The target is a peroxiredoxin family protein from Kaistella carnis.

Target sequence: MSCKIILKNAAISALIFGSSWCSACPEELLQISGLYSKWKEQGVEVVFVSLDTDAEVFKKFVDRFPFISISDYKKWESPAVKNYHIFETPTIFLLDKNRKIILRPNDAKQLDSWIDFYLIKGNQ

Starting nanobody, numbered sequentially along the chain: DVQLQASGGGSVQAGGSLRLSCVASQNIPDSGVVGWYRQVPGSQRERVALILDGRIAYAGSVEGRFTISRDNAKNSIYLQMNNLKPEDSAVYYCRAKHGNDYWGQGTQVTVSS

The two are predicted to dock like this:
């Protein structure tokens, strides 16, 4: 799992934890999908980290999403889940260019607002 | 639907000051992003100053000269522009985004040397 490498060149990034079995996750990820092309145009990258444990379920679930999606198939035992202290899904982080957590938006709408806010600093 | 009405533009000599106002038809929660953009002909709109959840950010070209503020009782957003330069000449637009994205009609600022 290489989210550090995937996010290396982005001034700000979104990191989302979720799964196919999380009832709120499909709608949230679809809203993020609708916003992704404009964010990518502005140099923002998105990575979805899935807690799915079955590779075929994971592949089928993320096939609909335009952003990079990864899973190590270890659910709550994943090092990424432990390192980011994930206790619920979906969980969204906004990260700076050094991949430090800026804040934890509650949903795609709030994520979009904070992306607009932090783009003033990152692109200037 | 939120309507934004921008005002306060005008002509001023370099080094002068102007204060822009933007009145919203209804309250924008603090969880919404509000602020000012500007555009010169032939260029894209650029971010000038933003407020979100009590945090304030400025474009580097205006930091130290411009001050954004908000008065929730009046549903208003202000931009105090001091030490104006000819490079600040543009149409200034206020914006509010809280799910939906709303723009004011713009107000012209012209700074002569």
């Amino acid at each position: 799992m290489s989210c550090k490498i995937i996010l290396k060149n982005a001034a700000i990034s979104a990191l989302i934890f979720g799964s196919s079995w999380c009832s709120a996750c499909p709608e949230e990820l679809l809203q993020i999908s609708g916003l992704y092309s404009k964010w990518k145009e502005q140099g923002v990258e998105v990575v979805f980290v899935s807690l799915d444990t079955d590779a075929e379920v994971f592949k089928k679930f993320v096939d609909r999403f335009p952003f990079i999606s990864i899973s190590d198939y270890k659910k709550w035992e994943s090092p990424a889940v432990k390192n980011y202290h994930i206790f619920e899904t979906p969980t969204i982080f906004l990260l700076d260019k050094n991949r430090k957590i800026i804040l934890r938006p509650n949903d795609a709408k709030q994520l979009d607002s904070w992306i607009d806010f932090y783009l003033i600093k990152g692109n200037q | 639907d939120v309507q934004l009405q921008a005002s306060g533009g005008g002509s001023v000599q370099a080094g002068g000051s102007l204060r822009l106002s933007c009145v919203a038809s209804q309250n924008i929660p603090d969880s919404g992003v509000v602020g000012w953009y500007r555009q010169v002909p032939g260029s894209q709109r650029e971010r000038v100053a933003l407020i979100l959840d009590g945090r304030i950010a400025y474009a580097g070209s205006v930091e130290g000269r411009f001050t954004i503020s908000r008065d929730n009782a009046k549903n208003s957003i202000y931009l105090q522009m001091n030490n104006l330069k000819p490079e600040d000449s543009a149409v200034y637009y206020c914006r509010a985004k809280h799910g939906n994205d709303y723009w004011g009609q713009g107000t012209q600022v012209t700074v002569s040397s």

All structures and effects on binding described here come from a structure prediction model's assessment of the interface, not from measurement.

## Variant 1: D53E + K97R

D53E + K97R is predicted to bind better than the starting nanobody and becomes the working design. In CDR2, Glu53 rests against target Trp114 as Asp53 did, and the longer side chain adds a hydrogen bond to target Gln110. In CDR3, Arg97 keeps the lysine's salt bridges to target Asp112 and Asp116, still near the like charge of target Lys38. Both mutations preserve charge while extending reach, and either could account for the gain.

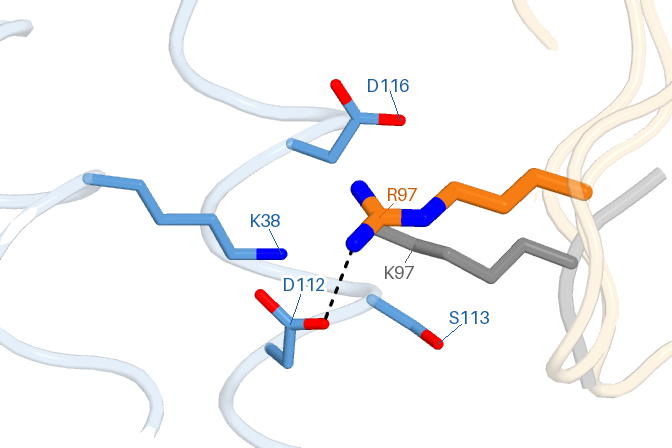
K97R, with the old side chain in gray, the new one in orange and target Lys38, Asp112, Ser113 and Asp116 in blue. The close-ups each come from a single predicted structure, whose polar contacts are dashed; the text follows the consensus of the predictions, so the two can differ.

## Variant 2: I56T

I56T is predicted to bind worse than the working design and is dropped. This CDR2 residue only grazes target Phe117, whether isoleucine or threonine, so the contacts do not explain the loss.

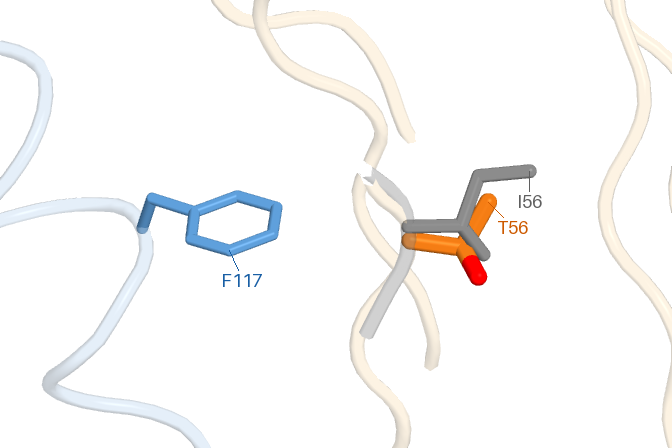
I56T beside target Phe117.

## Variant 3: A59P

With A59P, predicted binding is far worse. Alanine and proline both lie against target Ile120 from this CDR2 position, and binder Ala57 even gains a contact with Ile120. The cost may instead lie in the nanobody's backbone, since proline restricts its geometry and removes an amide hydrogen.

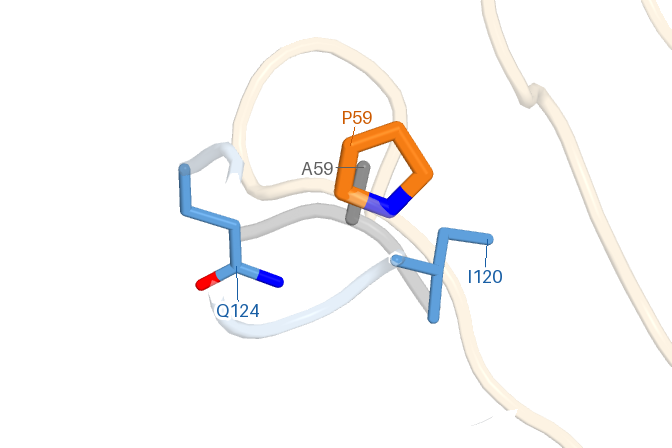
A59P with target Ile120 and Gln124.

## Variant 4: L52K

L52K is predicted to bind better and joins the working design. In CDR2, Leu52 sits against target Ser113, Trp114 and Phe117. Lysine keeps that packing and adds a hydrogen bond to Ser113, so a hydrocarbon stem with a polar tip appears to suit this partly aromatic, partly polar patch.

Elsewhere, target Lys121 gains a hydrogen bond from the backbone of binder Tyr58 and a salt bridge with binder Glu63, which may also help. Binder Glu53 loses its hydrogen bond to target Gln110.

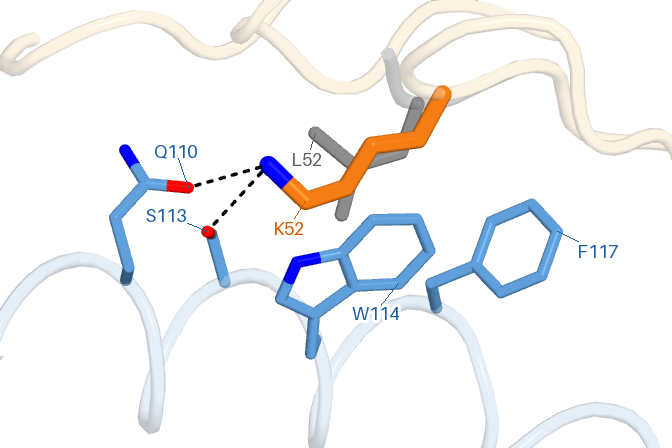
L52K among target Gln110, Ser113, Trp114 and Phe117.

## Variant 5: E53I + A57D

E53I + A57D is predicted to bind far worse. In the working design, Glu53 leans on target Trp114 and Ala57 on target Phe117. The variant cannot be placed reliably on the target, so its contacts are unknown. Pressing a carboxylate against a phenyl ring is a plausible penalty at position 57, but Ile53 may contribute too.

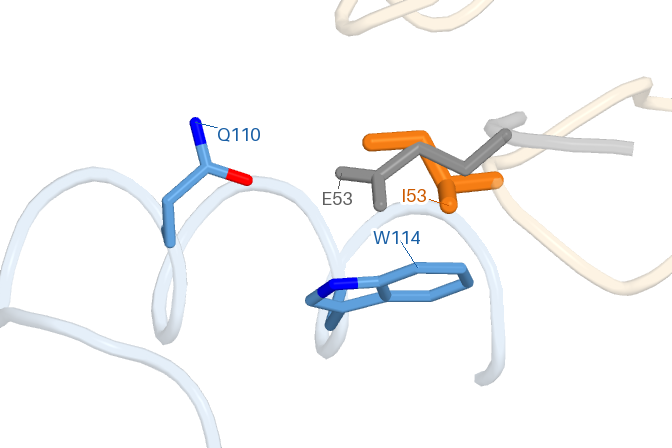
E53I near target Gln110 and Trp114, with the variant overlaid on the earlier design's pose.

## Variant 6: E53G + R55E

The prediction for E53G + R55E is far worse binding, with no dependable docking arrangement. Glycine removes the Glu53 side chain that meets target Trp114. Glutamate reverses the charge of CDR2 Arg55, which lies along target Leu103, Trp114 and Phe117 and hydrogen bonds to Tyr118. Disturbing both neighbours of Trp114 may be too much, though their shares cannot be separated.

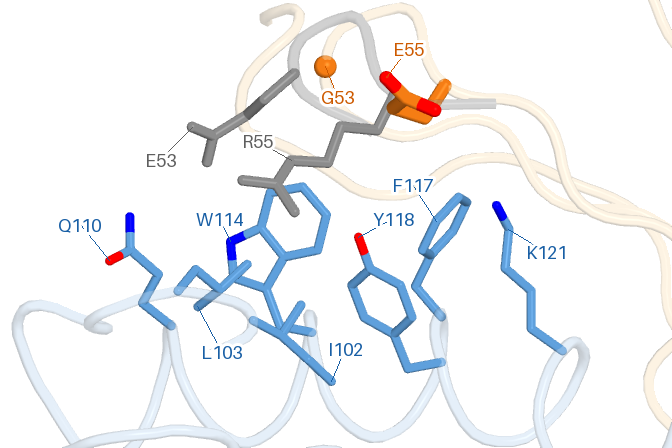
E53G + R55E with target residues including Leu103, Trp114, Phe117 and Tyr118.

## Variant 7: L50A + R97G

L50A + R97G is predicted to bind much worse. Leu50 in CDR2 spans target Phe117 and Ile120, whereas alanine reaches only Phe117. Gly97 has no lasting contact, giving up the salt bridges to target Asp112 and Asp116. The links from binder Tyr58 and Glu63 to target Lys121 also disappear. Hydrophobic packing and charge pairing are lost together, and either could drive the decline.

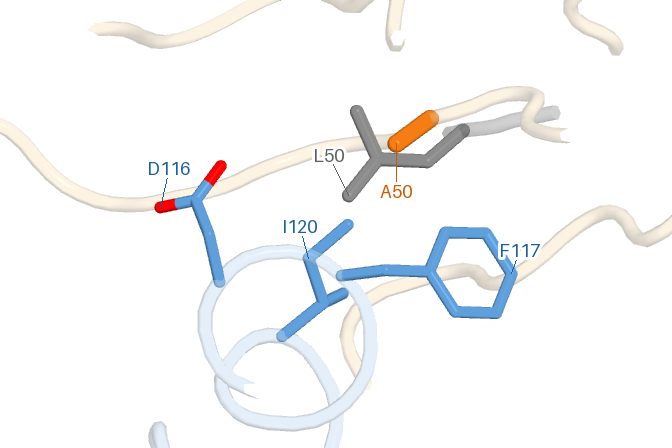
L50A with target Asp116, Phe117 and Ile120.

## Variant 8: K52L + R55E

Predicted binding is worse for K52L + R55E. Leu52 keeps the packing but loses the hydrogen bond to target Ser113. Glu55 still touches target Trp114 and Phe117, but no longer meets Leu103 or bonds to Tyr118. Because K52L undoes the favourable mutation of variant 4, it could explain the decline by itself, leaving the cost of R55E uncertain.

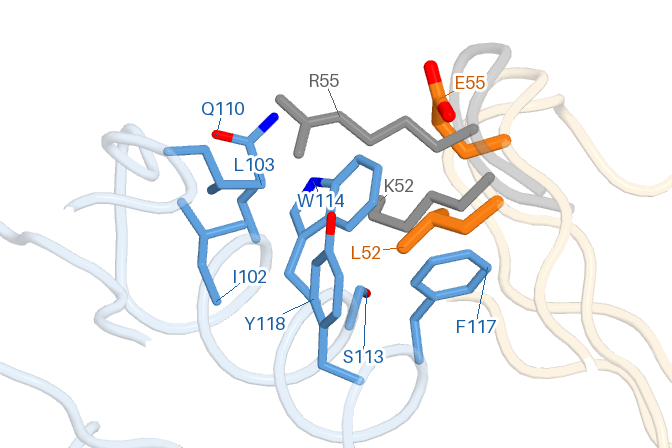
K52L + R55E with target residues including Leu103, Ser113, Trp114, Phe117 and Tyr118.

## Variant 9: L50W + I51T

L50W + I51T is predicted to bind worse. Trp50 retains the leucine's contacts with target Phe117 and Ile120 and adds a hydrogen bond to the Phe117 backbone. Its CDR2 neighbour at position 51 only brushes Phe117, before and after.

The nanobody shifts on the target, perhaps to accommodate the larger ring. New hydrogen bonds join the binder's Ser31 backbone to target Ser113, and binder Tyr37 and Arg47 to the backbones of target Lys121 and Leu119, respectively. Arg47 loses its packing against Leu119, and binder Tyr58 and Glu63 let go of Lys121. New hydrogen bonds need not mean a better interface when existing contacts are displaced.

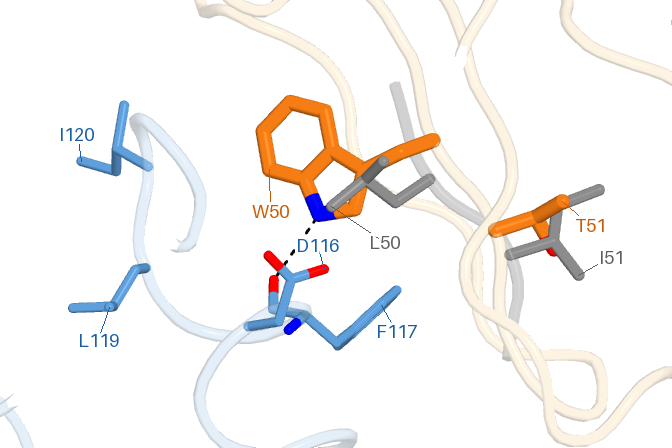
L50W + I51T with target Asp116, Phe117, Leu119 and Ile120.

## Variant 10: K52L + A57L

K52L + A57L is predicted to bind about as well as the working design, which stays unchanged. Leu52 again gives up the hydrogen bond to target Ser113. Where Ala57 meets only target Phe117, Leu57 also reaches Tyr118, Ile120 and Lys121. Since leucine is the poorer residue at position 52 on its own, the broader packing at 57 probably makes up the difference.

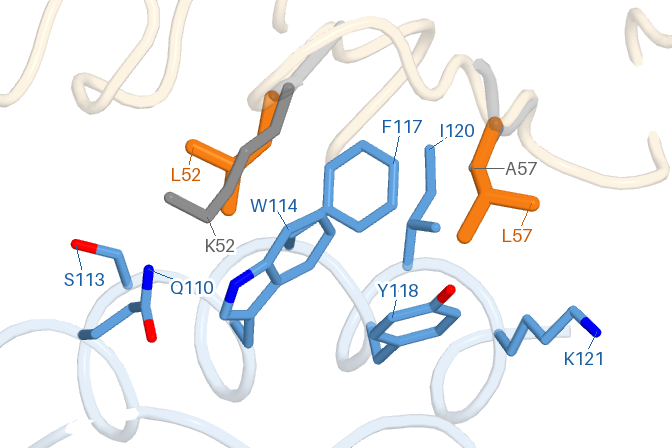
K52L + A57L with target residues including Ser113, Phe117, Tyr118, Ile120 and Lys121.

## Variant 11: L50F + I51L

For L50F + I51L, binding is predicted to be far worse, and the modelled complex is too uncertain to read. Leu50 normally fits against target Phe117 and Ile120, while Ile51 hardly reaches the target. A rigid aromatic ring may fit poorly at position 50, as variant 9 also hints, but both variants alter position 51 as well.

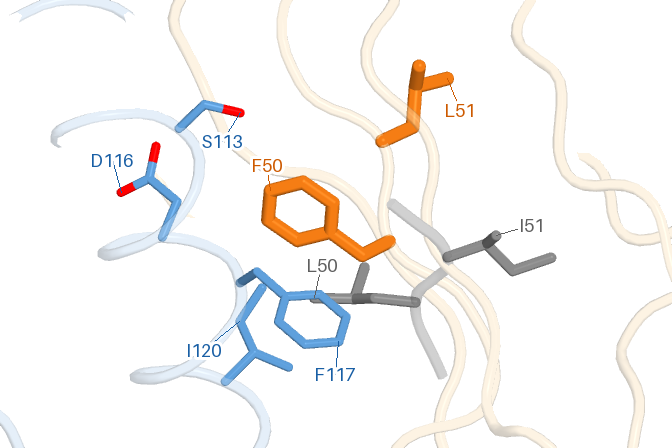
L50F + I51L with target Ser113, Asp116, Phe117 and Ile120.

## Variant 12: K52V + A57F

K52V + A57F is predicted to bind far worse and yields no trustworthy placement. Short, branched valine cannot supply the hydrogen bond that Lys52 makes to target Ser113. Phenylalanine at 57 may crowd target Phe117 where alanine and the more flexible leucine fit. Neither explanation is tested separately.

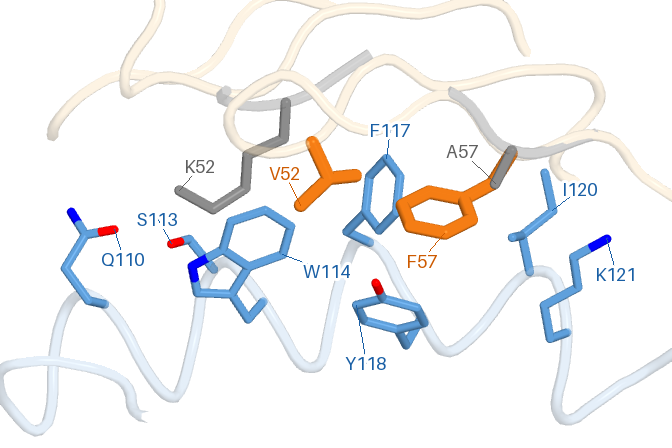
K52V + A57F overlaid on the earlier design's pose, with target residues including Ser113, Trp114, Phe117 and Ile120.

## Variant 13: R95H

R95H alone makes predicted binding far worse. Arg95 in CDR3 forms a salt bridge with target Asp116, which the shorter, mostly neutral histidine scarcely reaches. Binder Tyr37 gains a hydrogen bond to Asp116 and the binder's Ser31 backbone gains one to target Gln110, while binder Tyr58 loses its backbone bond to target Lys121. The new bonds apparently cannot replace the charge pair.

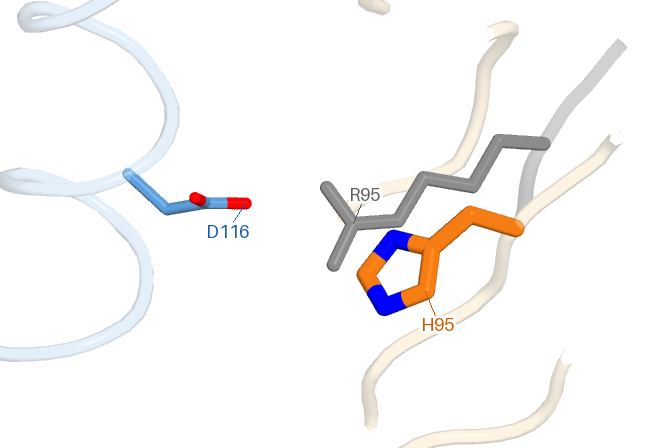
R95H beside target Asp116.

## Variant 14: R97T

R97T is predicted to bind far worse, with no reliable bound arrangement. Threonine has neither the length nor the charge to reproduce the salt bridges from Arg97 to target Asp112 and Asp116. This single mutation suggests that a long, positive side chain matters here despite the nearby target Lys38, in keeping with variant 7.

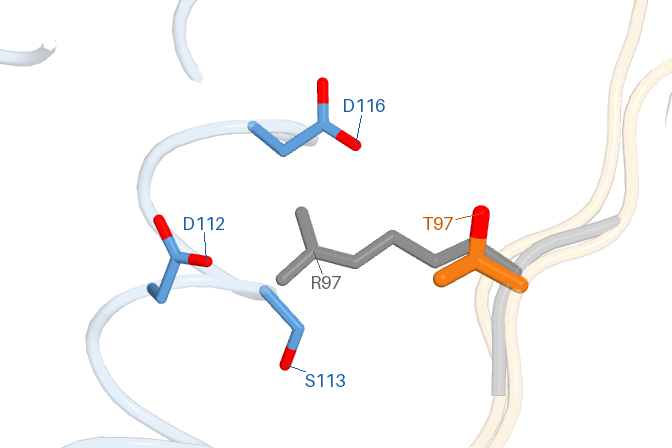
R97T overlaid on the earlier design's pose, with target Asp112, Ser113 and Asp116.

## Variant 15: R95L

Much worse binding is predicted for R95L, and the nanobody's position on the target becomes uncertain. Leucine offers only hydrocarbon where Arg95 pairs with target Asp116. Together with the histidine result, this points to the salt bridge as an anchor of the interface.

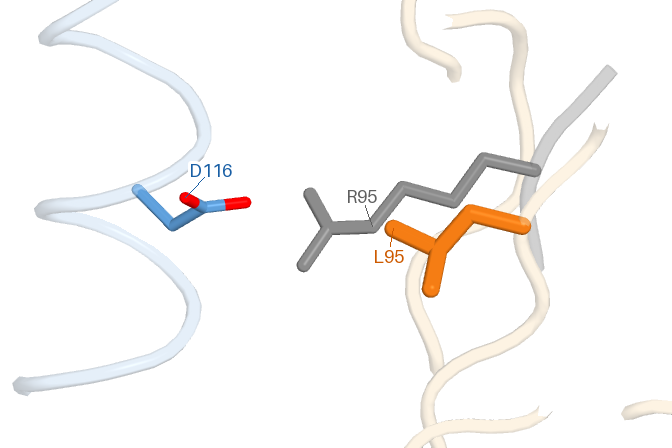
R95L beside target Asp116.

## Variant 16: K52R + Y58F

K52R + Y58F is predicted to bind far worse, leaving no credible complex to inspect. Arginine keeps the charge of Lys52, but its broad guanidinium group may not fit among target Ser113, Trp114 and Phe117. Tyr58 in CDR2 bonds to target Lys121 through its backbone, which phenylalanine could also do. That casts suspicion on K52R, although this pair cannot settle it.

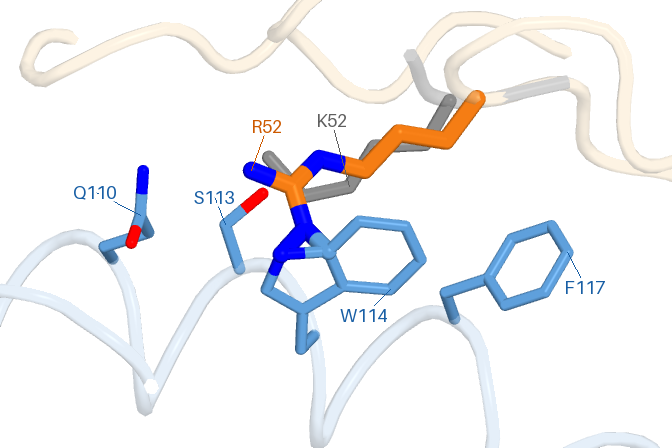
K52R among target Gln110, Ser113, Trp114 and Phe117.

## Variant 17: S31D + D101I

S31D + D101I is predicted to bind better, and both mutations enter the working design. In CDR1, Ser31 has no persistent target contact, and Asp31 only skims target Ser113. Position 101 in CDR3 makes no stable contact as either residue. Binder Val33 gains packing against target Phe117, so a subtle adjustment of the loops is possible, but the mutated residues' own contacts do not explain the gain.

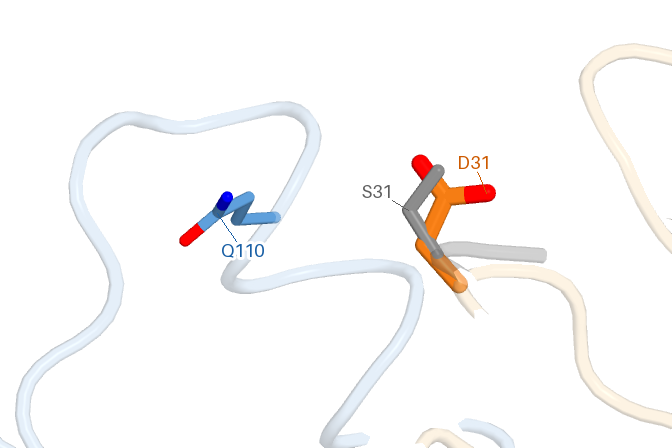
S31D with target Gln110.

## Variant 18: Y58F

Y58F leaves predicted binding about the same and is not kept. In the current working design, Tyr58 lightly touches target Ile120 and Gln124. Phe58 makes a backbone hydrogen bond to target Lys121, while binder Arg55 loses one to the backbone of target Ile102. The tyrosine hydroxyl seems dispensable, which further implicates K52R in variant 16, although the background now differs.

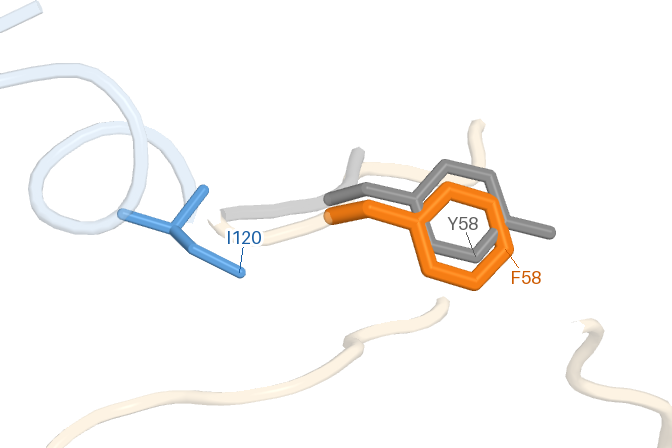
Y58F beside target Ile120.

## Variant 19: K52L + R55E

On the updated working design, K52L + R55E is again predicted to bind worse. Leu52 loses the hydrogen bond to target Ser113. Glu55 stays against target Trp114 and Phe117 but gives up the Leu103 contact and the hydrogen bonds to Tyr118 and the Ile102 backbone. Binder Val33 moves from target Phe117 to Ser113. New hydrogen bonds from binder Glu53 to target Gln110 and from binder Arg97 to target Ser113 apparently do not compensate.

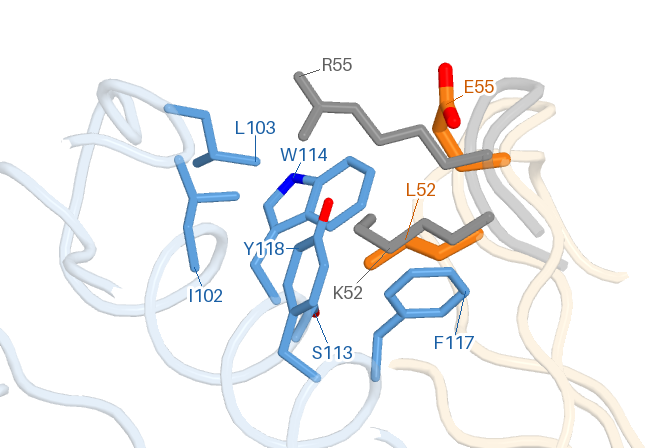
K52L + R55E with target Ile102, Leu103, Ser113, Trp114, Phe117 and Tyr118.

## The final design

The best design is variant 17, which carries S31D + L52K + D53E + K97R + D101I. It is predicted to bind far better than the starting nanobody, and its interface is modelled with confidence.

Final sequence: DVQLQASGGGSVQAGGSLRLSCVASQNIPDDGVVGWYRQVPGSQRERVALIKEGRIAYAGSVEGRFTISRDNAKNSIYLQMNNLKPEDSAVYYCRARHGNIYWGQGTQVTVSS

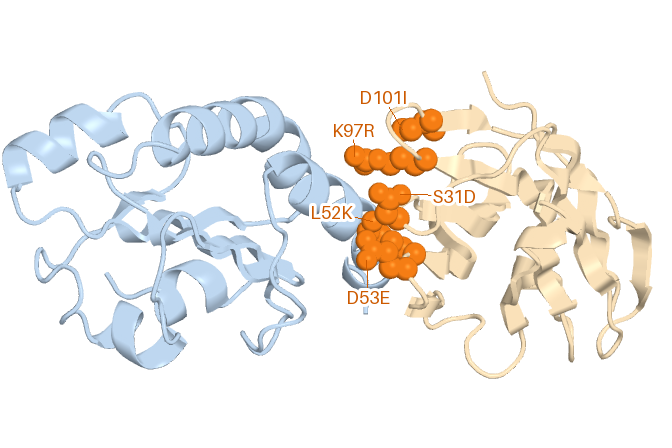
The whole final complex, with the target in pale blue, the binder in pale orange and side chains that differ from the start as orange spheres.

## What the predictions favor

The site is mainly a helical stretch of the target, with acidic Asp112 and Asp116 beside a hydrophobic surface formed by Trp114, Phe117 and Ile120. Opposite the acids, the predictions favor long, positive side chains. In the final design, binder Arg95 and framework Arg47 pair with Asp116, and binder Arg97 pairs with Asp112. Arg47, which is never mutated, also lies against target Leu119 and Ile120.

Over the hydrophobic surface, they favor modest aliphatic residues. Binder Val33, Leu50 and Ala57 gather around target Phe117, and leucine also appears acceptable at 57. Nearby, long side chains with polar tips can pack and hydrogen bond at once: binder Lys52 bonds to target Ser113, and binder Arg55 to target Tyr118 and the Ile102 backbone. Both join binder Glu53 against target Trp114. Of these three, only Lys52 is supported by a single mutation. Binder Asp31 and Ile101 are favored as a pair, for unclear reasons.

The clearest things to avoid in the binder are losing the positive charge at 95 or 97, proline at 59 and, less severely, threonine at 56. Paired mutations also argue, with less certainty, against alanine or aromatic rings at 50, valine or arginine at 52, glutamate at 55, and aspartate or phenylalanine at 57.